User: What is the target, and where does the binder sit?

Reply: It is an ArnR1-like winged helix-turn-helix domain-containing protein from Geoglobus, possibly just one domain. An antibody Fv sits across its helices and an adjoining loop.

User: Here are the sequences.

Target: MRDELADKPGLLFKERVLEILLTIYSGENEGKEIYIQYIANKINSPHSYVWLVIKKLEDVGLVESVQSGRVRIIHLTDKGYEVCSHIKKIIELLDRG

Starting binder: VH: QVQLVQSGAEVKKPGSSVKVSCKASGYDFTSRAIHWVRQAPGQGLEWMGWIQAGFGDTQYNEKFKGRVTITADKSTSTAYMELSSLRSEDTAVYYCARYGPLGSYWGQGTTVTVSS VL: DIQMTQSPSSLSASVGDRVTITCKASQNIYRDLAWYQQKPGKAPKSLISSATNLASGVPSRFSGSGSGTDFTLTISSLQPEDFATYFCQQSESSPSTFGQGTKVEIK

Co-folded model of the target and the binder:
Amino acid sequence: MRDELADKPGLLFKERVLEILLTIYSGENEGKEIYIQYIANKINSPHSYVWLVIKKLEDVGLVESVQSGRVRIIHLTDKGYEVCSHIKKIIELLDRG
Amino acid sequence: QVQLVQSGAEVKKPGSSVKVSCKASGYDFTSRAIHWVRQAPGQGLEWMGWIQAGFGDTQYNEKFKGRVTITADKSTSTAYMELSSLRSEDTAVYYCARYGPLGSYWGQGTTVTVSS
Amino acid sequence: DIQMTQSPSSLSASVGDRVTITCKASQNIYRDLAWYQQKPGKAPKSLISSATNLASGVPSRFSGSGSGTDFTLTISSLQPEDFATYFCQQSESSPSTFGQGTKVEIK
């Protein structure tokens, strides 16, 4: 746990991890149901890899999952929303000339 | 039960602004974005943008991005859409909506008429 | 912007008919497609999300199919309350865009 927390910035600077996190953020704002296969399809990545990243994001408190019938739904935590909001602002600054 | 209630109809002159309200109830207002969509008479639907009230994040349709401002007041669970520099082609019914995986919830609509 | 083209723009049908409405996206939208029903003077009502998922409280005579660029809404046995205008919406790319609508009228 402590080693994983010390690696939080390193986790977020991996391109595939950012893709997954922002896919959850965008999907929730658009009212979509977010499960592992949804994310895997959107970023064209193996289901098993996405699952691994989701577990790491849960460990650092950015996402959580809830059983809803036969599927496990992935949600951003309050911290996860805040992180995504900041990532969006950084991307917007980089896109401004 | 989720409910979105919008402000009443407005008649405006060209060049003025309109601000439409959308009061949400029946869910955590900060948990989902509020979208704004308009429909001109006899026309289809046109997406304007959304706001996520938790941190004030917005996304706008570039078509409106100089004239539209979407805001939210967490204390009253109310979203607002303000459209400035009104033209006759802005005559439409304006809807707020909250989307979800089991369907979406829409306000009753606010008719805005722009005429001289 | 992703253009959504519906076919037909209108149709006439009788109660009990099978009705099919199509929606074509100008580029791949995967499954990010919703269908709505709208009656005159009313807000749109959600029917289908994610191309195939029936919204809460929507009768099972409504179904959606398709992925990628070609999508279909089917009403298996048209009822009197189904005479309305139907819209599709893509949410894959900003701005989200709607089809022009399909009006279903009584014959």
């Amino acid at each position: 746990m402590r080693d994983e927390l010390a690696d939080k910035p390193g986790l977020l600077f991996k391109e595939r991890v950012l893709e997954i996190l922002l896919t959850i953020y965008s999907g929730e704002n658009e009212g979509k149901e977010i499960y592992i296969q949804y994310i895997a399809n959107k970023i064209n990545s193996p289901h098993s890899y996405v699952w691994l990243v989701i577990k790491k994001l849960e460990d650092v408190g950015l996402v959580e999952s809830v059983q809803s019938g036969r599927v496990r739904i992935i949600h951003l935590t309050d911290k996860g929303y805040e992180v995504c909001s900041h990532i969006k602002k950084i991307i917007e600054l980089l896109d401004r000339g | 039960q989720v409910q979105l209630v919008q402000s009443g109809a407005e008649v405006k002159k060209p060049g003025s602004s309109v601000k439409v309200s959308c009061k949400a109830s029946g869910y955590d207002f900060t948990s989902r974005a509020i979208h704004w969509v308009r429909q001109a008479p006899g026309q289809g639907l046109e997406w304007m943008g959304w706001i996520q009230a938790g941190f004030g994040d917005t996304q706008y349709n570039e078509k409106f991005k100089g004239r539209v401002t979407i805001t939210a007041d967490k204390s009253t669970s109310t979203a607002y859409m303000e459209l400035s520099s009104l033209r006759s082609e802005d005559t439409a019914v304006y809807y707020c909506a909250r989307y979800g995986p089991l369907g979406s919830y829409w306000g009753q609509g606010t008719t805005v008429t722009v005429s001289s | 912007d992703i253009q959504m083209t519906q076919s037909p723009s209108s149709l006439s049908a009788s109660v009990g008919d099978r009705v099919t409405i199509t929606c074509k996206a100008s580029q791949n939208i995967y499954r990010d497609l919703a269908w709505y029903q709208q009656k005159p003077g009313k807000a749109p009502k959600s029917l289908i999300s994610s191309a195939t998922n029936l919204a809460s409280g929507v009768p099972s005579r409504f179904s959606g199919s398709g992925s990628g660029t070609d999508f279909t809404l089917t009403i298996s046995s048209l009822q009197p309350e189904d005479f309305a205008t139907y819209f599709c919406q893509q949410s894959e790319s900003s701005p989200s865009t709607f089809g022009q609508g399909t009006k279903v009228e009584i014959k």

How should I read the trials?

Reply: All structures and binding effects here are model predictions, not measurements. Each trial modifies the running best, initially the starting binder. HC and LC mark the binder's heavy and light chains, each numbered sequentially.

User: Do HC D57F, HC Y99F and LC S91D make this binder stickier?

Reply: No, it is predicted to be far less sticky. Originally, HC D57 hydrogen-bonds to target Y25 and S85, HC Y99 rests against target E30, and LC S91 makes a backbone hydrogen bond to target K32. Phenylalanine cannot replace aspartate's bonds, but the variant has no reliable pose to confirm that cause.

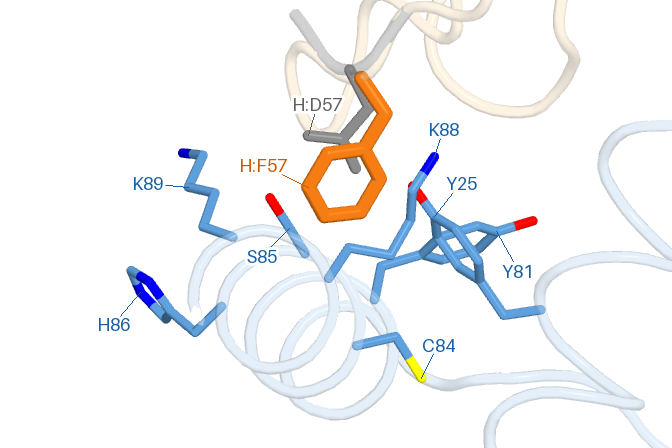
HC D57F overlaid on the earlier pose, old side chain gray and new orange, with target residues including Y25 and S85 in blue. Here and below, any dashes link polar atoms that lie close in one sampled model; the text follows the consensus of the predictions, so the two can differ.

User: Do HC Q52L and LC S91D reduce affinity?

Reply: Yes, predicted affinity falls steeply. HC Q52, in CDR-H2, only grazes target N29 and Y81. The variant's placement is uncertain, leaving the loss unexplained.

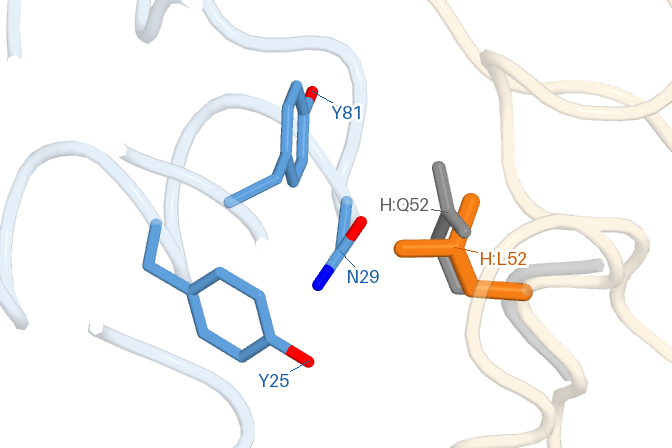
HC Q52L overlaid on the earlier pose, near target N29 and Y81.

User: Tell me what HC D57L, HC Y99F and LC S91Q do to affinity.

Reply: They lower it greatly in the model, with no dependable pose. Leucine, like phenylalanine, cannot hydrogen-bond to target Y25 and S85, which may contribute.

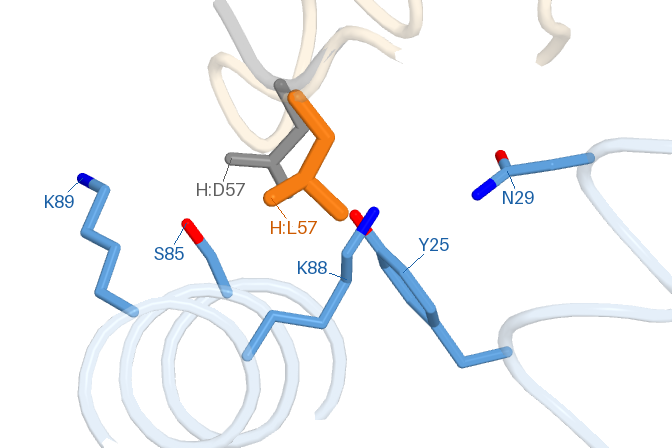
HC D57L overlaid on the earlier pose, near target Y25 and S85.

User: Is it stickier with HC A33L, HC W50L and LC D32E?

Reply: No, much less sticky, by prediction. HC A33 and W50 both lie against target N29, while LC D32 forms salt bridges with target K32 and K42. Reshaping these contacts may spoil the fit, though the new arrangement is unresolved.

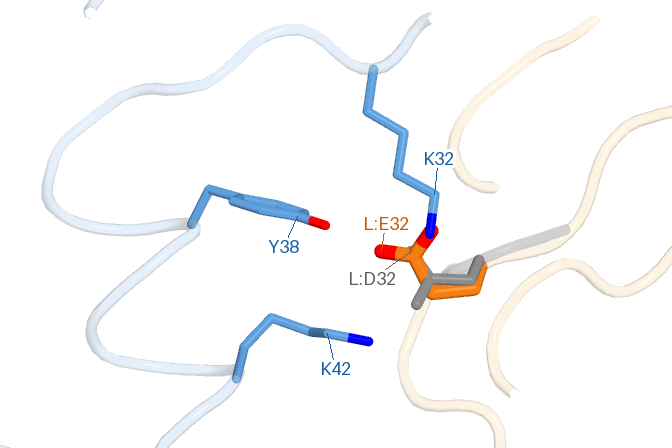
LC D32E overlaid on the earlier pose, near target K32 and K42.

User: Do HC Q52E, F55R and T58K weaken binding?

Reply: Yes, computed affinity drops sharply. HC F55 covers target Y81, E82 and S85, and HC T58 skims target K88. Three new charges may suit this surface poorly, but no trustworthy pose emerges.

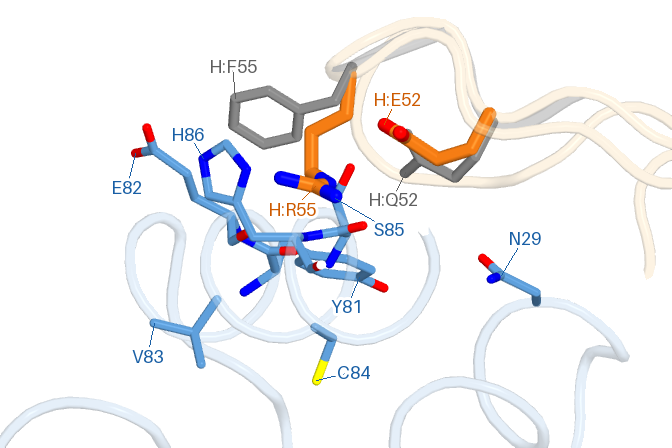
HC F55R and Q52E overlaid on the earlier pose, near target Y81, E82 and S85.

User: What do HC D57W and LC S91D do?

Reply: They lower expected affinity greatly. Tryptophan puts bulk where aspartate bonds to target Y25 and S85. With placement again uncertain, neither substitution can be singled out.

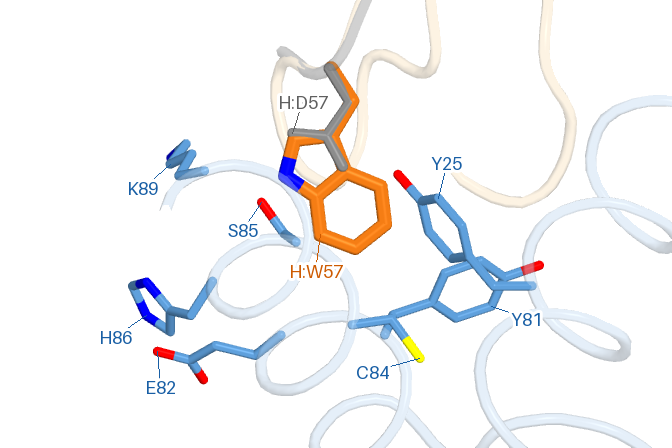
HC D57W overlaid on the earlier pose, near target Y25 and S85.

User: Do HC S31R, D57L and Y99F make it stickier?

Reply: No, it is modelled as less sticky. HC S31, in CDR-H1, just brushes target Y81, and the variant is too poorly placed to show what arginine does there.

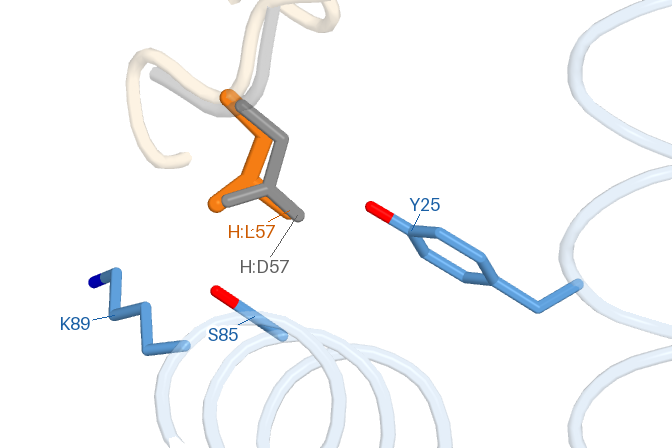
HC D57L overlaid on the earlier pose, beside target Y25, S85 and K89.

User: Do HC F55I, HC Y99T and LC S91Y reduce affinity?

Reply: Yes, predicted affinity decreases. HC I55 keeps only target S85 of phenylalanine's partners, and HC T99 meets target G31 instead of E30. LC Y91 leans on target K32 without the earlier backbone bond. HC D57 also loses its bond to target S85, and gains elsewhere apparently fail to compensate.

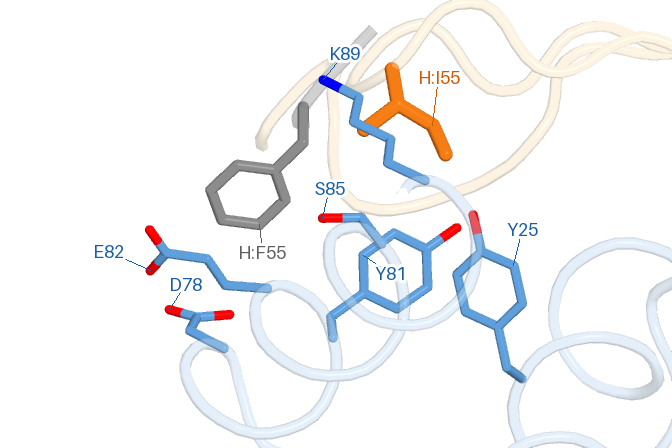
HC F55I near target Y81, E82 and S85.

User: Tell me what HC D28N, Q52V and F55G do.

Reply: They raise predicted affinity, and all three enter the running best. The pose shifts: HC V52 settles against target Y81, G55 gives up the ring's packing, and N28, previously out of contact, approaches target D78. HC S31 now hydrogen-bonds to target D78 and HC R32 to target L76's backbone, although HC D57 loses both its bonds. Removing bulk and a negative charge plausibly lets CDR-H1 reach this acidic patch.

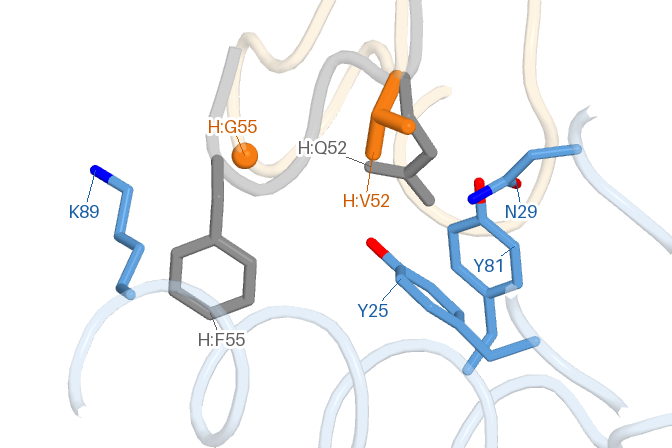
HC F55G and Q52V near target Y25 and Y81, with the old binder overlaid on the new pose.

User: Do HC H35E, HC G103I and LC S49R make it stickier?

Reply: No, far less sticky in the model. Framework LC R49 turns serine's hydrogen bond with target E33 into a salt bridge, but HC I103 makes no lasting contact and HC L102 loses its backbone bond to that glutamate. HC E35 gives up histidine's bond to target N29's backbone and its contact with E30, whose charge may repel it.

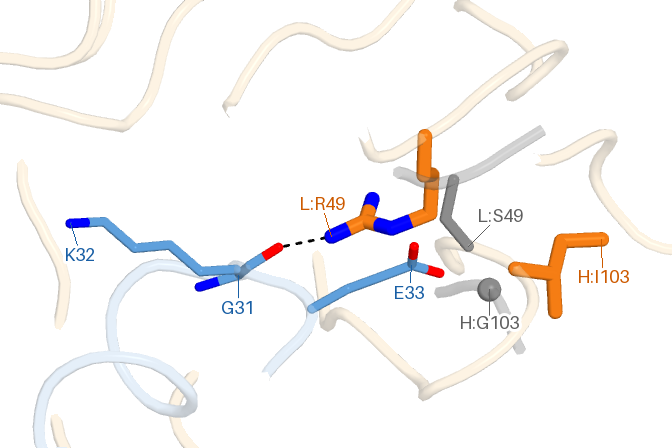
LC S49R and HC G103I near target G31, K32 and E33.

User: Do HC D57N, LC N53T and LC L54F reduce affinity?

Reply: Yes, the computed decrease is large. HC N57 removes a like-charge approach to target E92, but neither it nor LC F54 holds a contact. LC T53 loses asparagine's hydrogen bond to target E33, as does HC L102's backbone, suggesting a looser hold on that loop.

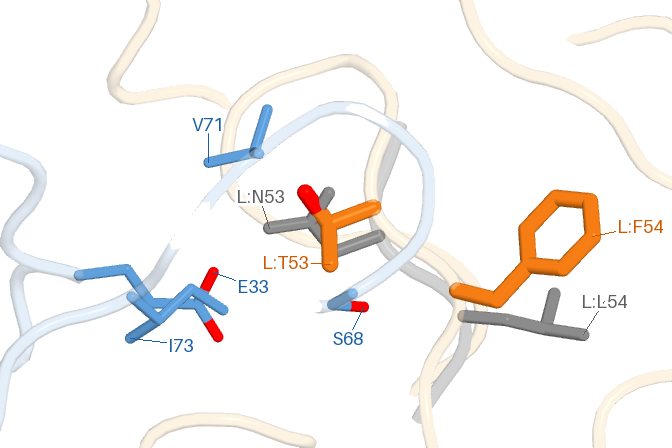
LC N53T and L54F near target E33 and S68.

User: What do HC H35R and LC D32T do?

Reply: They lower modelled affinity. LC T32 still touches target K32 but cannot form the salt bridge. HC R35 loses target N29 and E30, as glutamate does, so histidine's shape may matter more than charge.

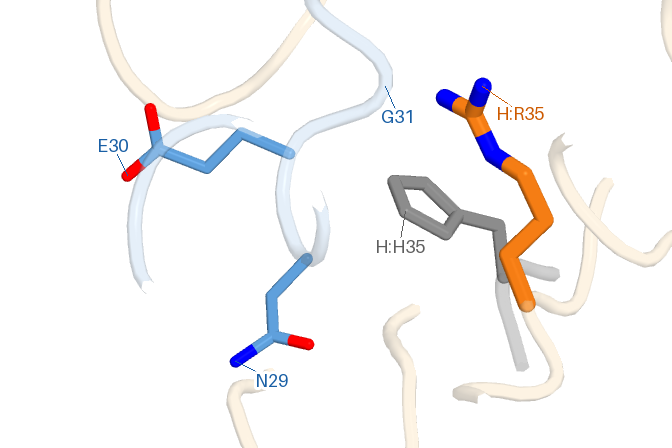
HC H35R near target N29, E30 and G31.

User: Is it stickier with HC S31M, LC R31M and LC D32P?

Reply: No, it is predicted to be less sticky. HC M31 touches target D78 and E82 without serine's hydrogen bond. LC M31 keeps arginine's contact with target Y35, while LC P32 lets go of target K32. The lost polar contacts probably contribute.

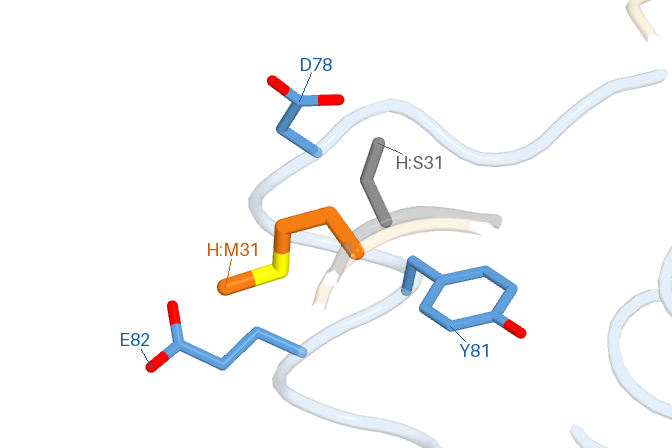
HC S31M near target D78, Y81 and E82.

User: Do HC Y99F, HC G100S and LC D32W reduce affinity?

Reply: No, predicted affinity increases, and this becomes the running best. LC W32 trades the salt bridge for packing against target K32 and Y38; a broad ring suits lysine's hydrocarbon stem and a neighboring aromatic. HC F99 and S100, in CDR-H3, only graze target G31. HC V52 adds target Y25 and S85, and HC G54's backbone bonds to target H86, so the credit cannot be divided.

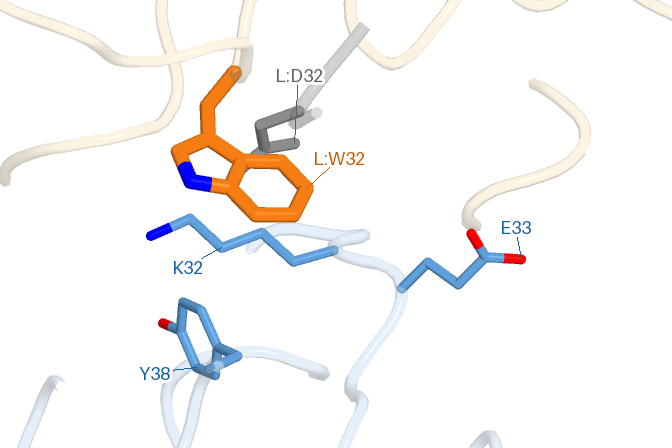
LC D32W near target K32, E33 and Y38.

User: Tell me what HC A33S and G55F do.

Reply: They lower computed affinity greatly. HC S33 still meets target N29. HC F55 touches target S85, H86 and K89, but glycine's backbone bond to S85 disappears, and HC V52 leaves target Y25 and S85. The ring may prop CDR-H2 away from the helix.

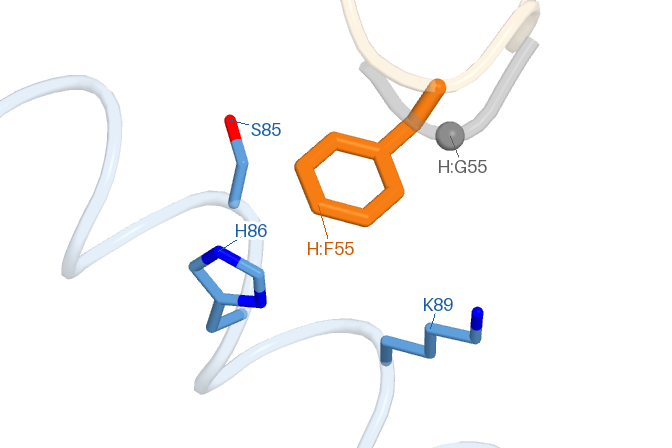
HC G55F near target S85, H86 and K89, with the old binder overlaid on the new pose.

User: Do HC S31G, R32A and G55S make it stickier?

Reply: No, much less sticky, by prediction. HC S55 keeps the backbone bond and adds a hydrogen bond to target Y25, but the pose moves. Target D78 loses its hydrogen bonds from HC N28 and S31 and its salt bridge with HC R32, a likely cause.

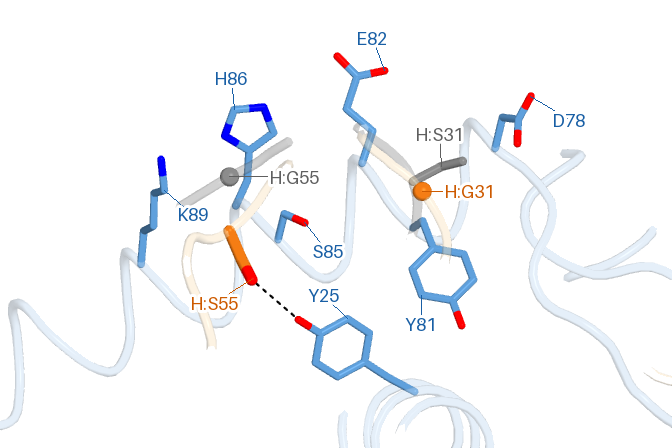
HC G55S and S31G near target Y25, D78 and S85.

User: Do LC A55V and S91Y reduce affinity?

Reply: No, modelled affinity increases, and both join the running best. LC position 55 stays out of contact. LC Y91, in CDR-L3, lies against target G31 and K32 while keeping the backbone bond to K32. The same tyrosine lacks that bond in the earlier, weaker combination, so its value may depend on context.

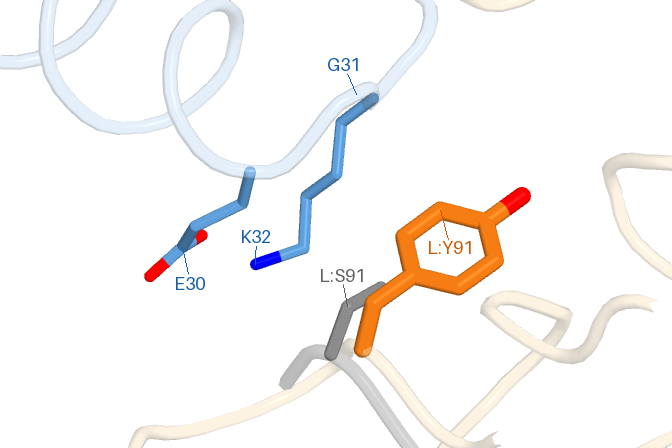
LC S91Y near target E30, G31 and K32.

User: What do HC V52I, G54A and G56D do?

Reply: They lower predicted affinity sharply. HC I52 trades target S85 for N29, A54 touches target E82 but loses the backbone bond to H86, and D56 still only brushes target K89. HC T30 and S31 also lose hydrogen bonds. This loop seems to have little spare room.

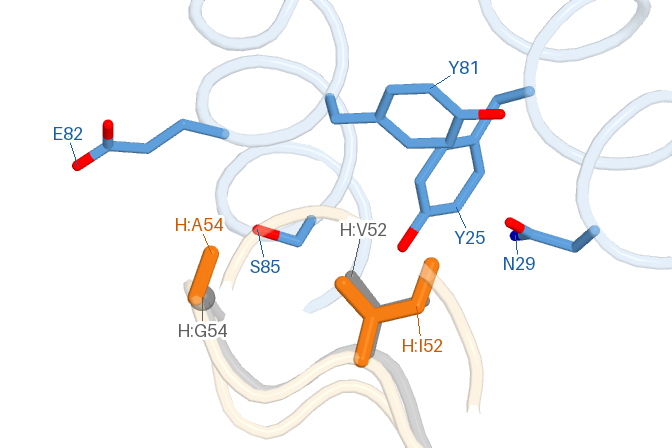
HC V52I and G54A near target Y25, Y81, E82 and S85.

User: Which design comes out best overall?

Reply: The one carrying HC D28N, Q52V, F55G, Y99F and G100S with LC D32W, A55V and S91Y. It is predicted to bind far better than the start, with a confidently modelled interface.

Its sequence: VH: QVQLVQSGAEVKKPGSSVKVSCKASGYNFTSRAIHWVRQAPGQGLEWMGWIVAGGGDTQYNEKFKGRVTITADKSTSTAYMELSSLRSEDTAVYYCARFSPLGSYWGQGTTVTVSS VL: DIQMTQSPSSLSASVGDRVTITCKASQNIYRWLAWYQQKPGKAPKSLISSATNLVSGVPSRFSGSGSGTDFTLTISSLQPEDFATYFCQQYESSPSTFGQGTKVEIK

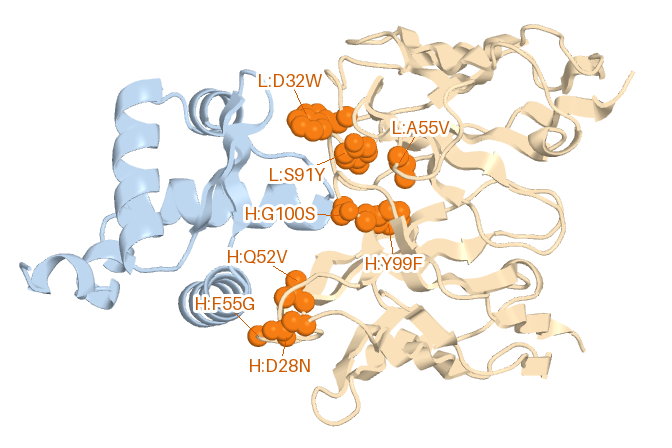
The final complex, target pale blue and binder pale orange, with changed side chains as orange spheres.

User: What does this target want from a binder?

Reply: The predictions favor polar and positive side chains around target D78 and E82, supplied by HC N28, T30, S31 and R32. They favor a compact CDR-H2: valine at HC 52 against target Y25, Y81 and S85, glycines at HC 54 and 55 for backbone bonds to target H86 and S85, and HC D57 bonding to target Y25. HC A33, H35 and W50 hold target N29. Around target K32, they favor aromatics at LC 32 and 91, with LC E92 bridging to target K32 and K42, and LC R31 to target E33.

They disfavor combinations that enlarge the CDR-H2 glycines, replace HC H35 or D57, or strip target D78 of its partners. Since substitutions always come in groups, each individual preference remains an inference.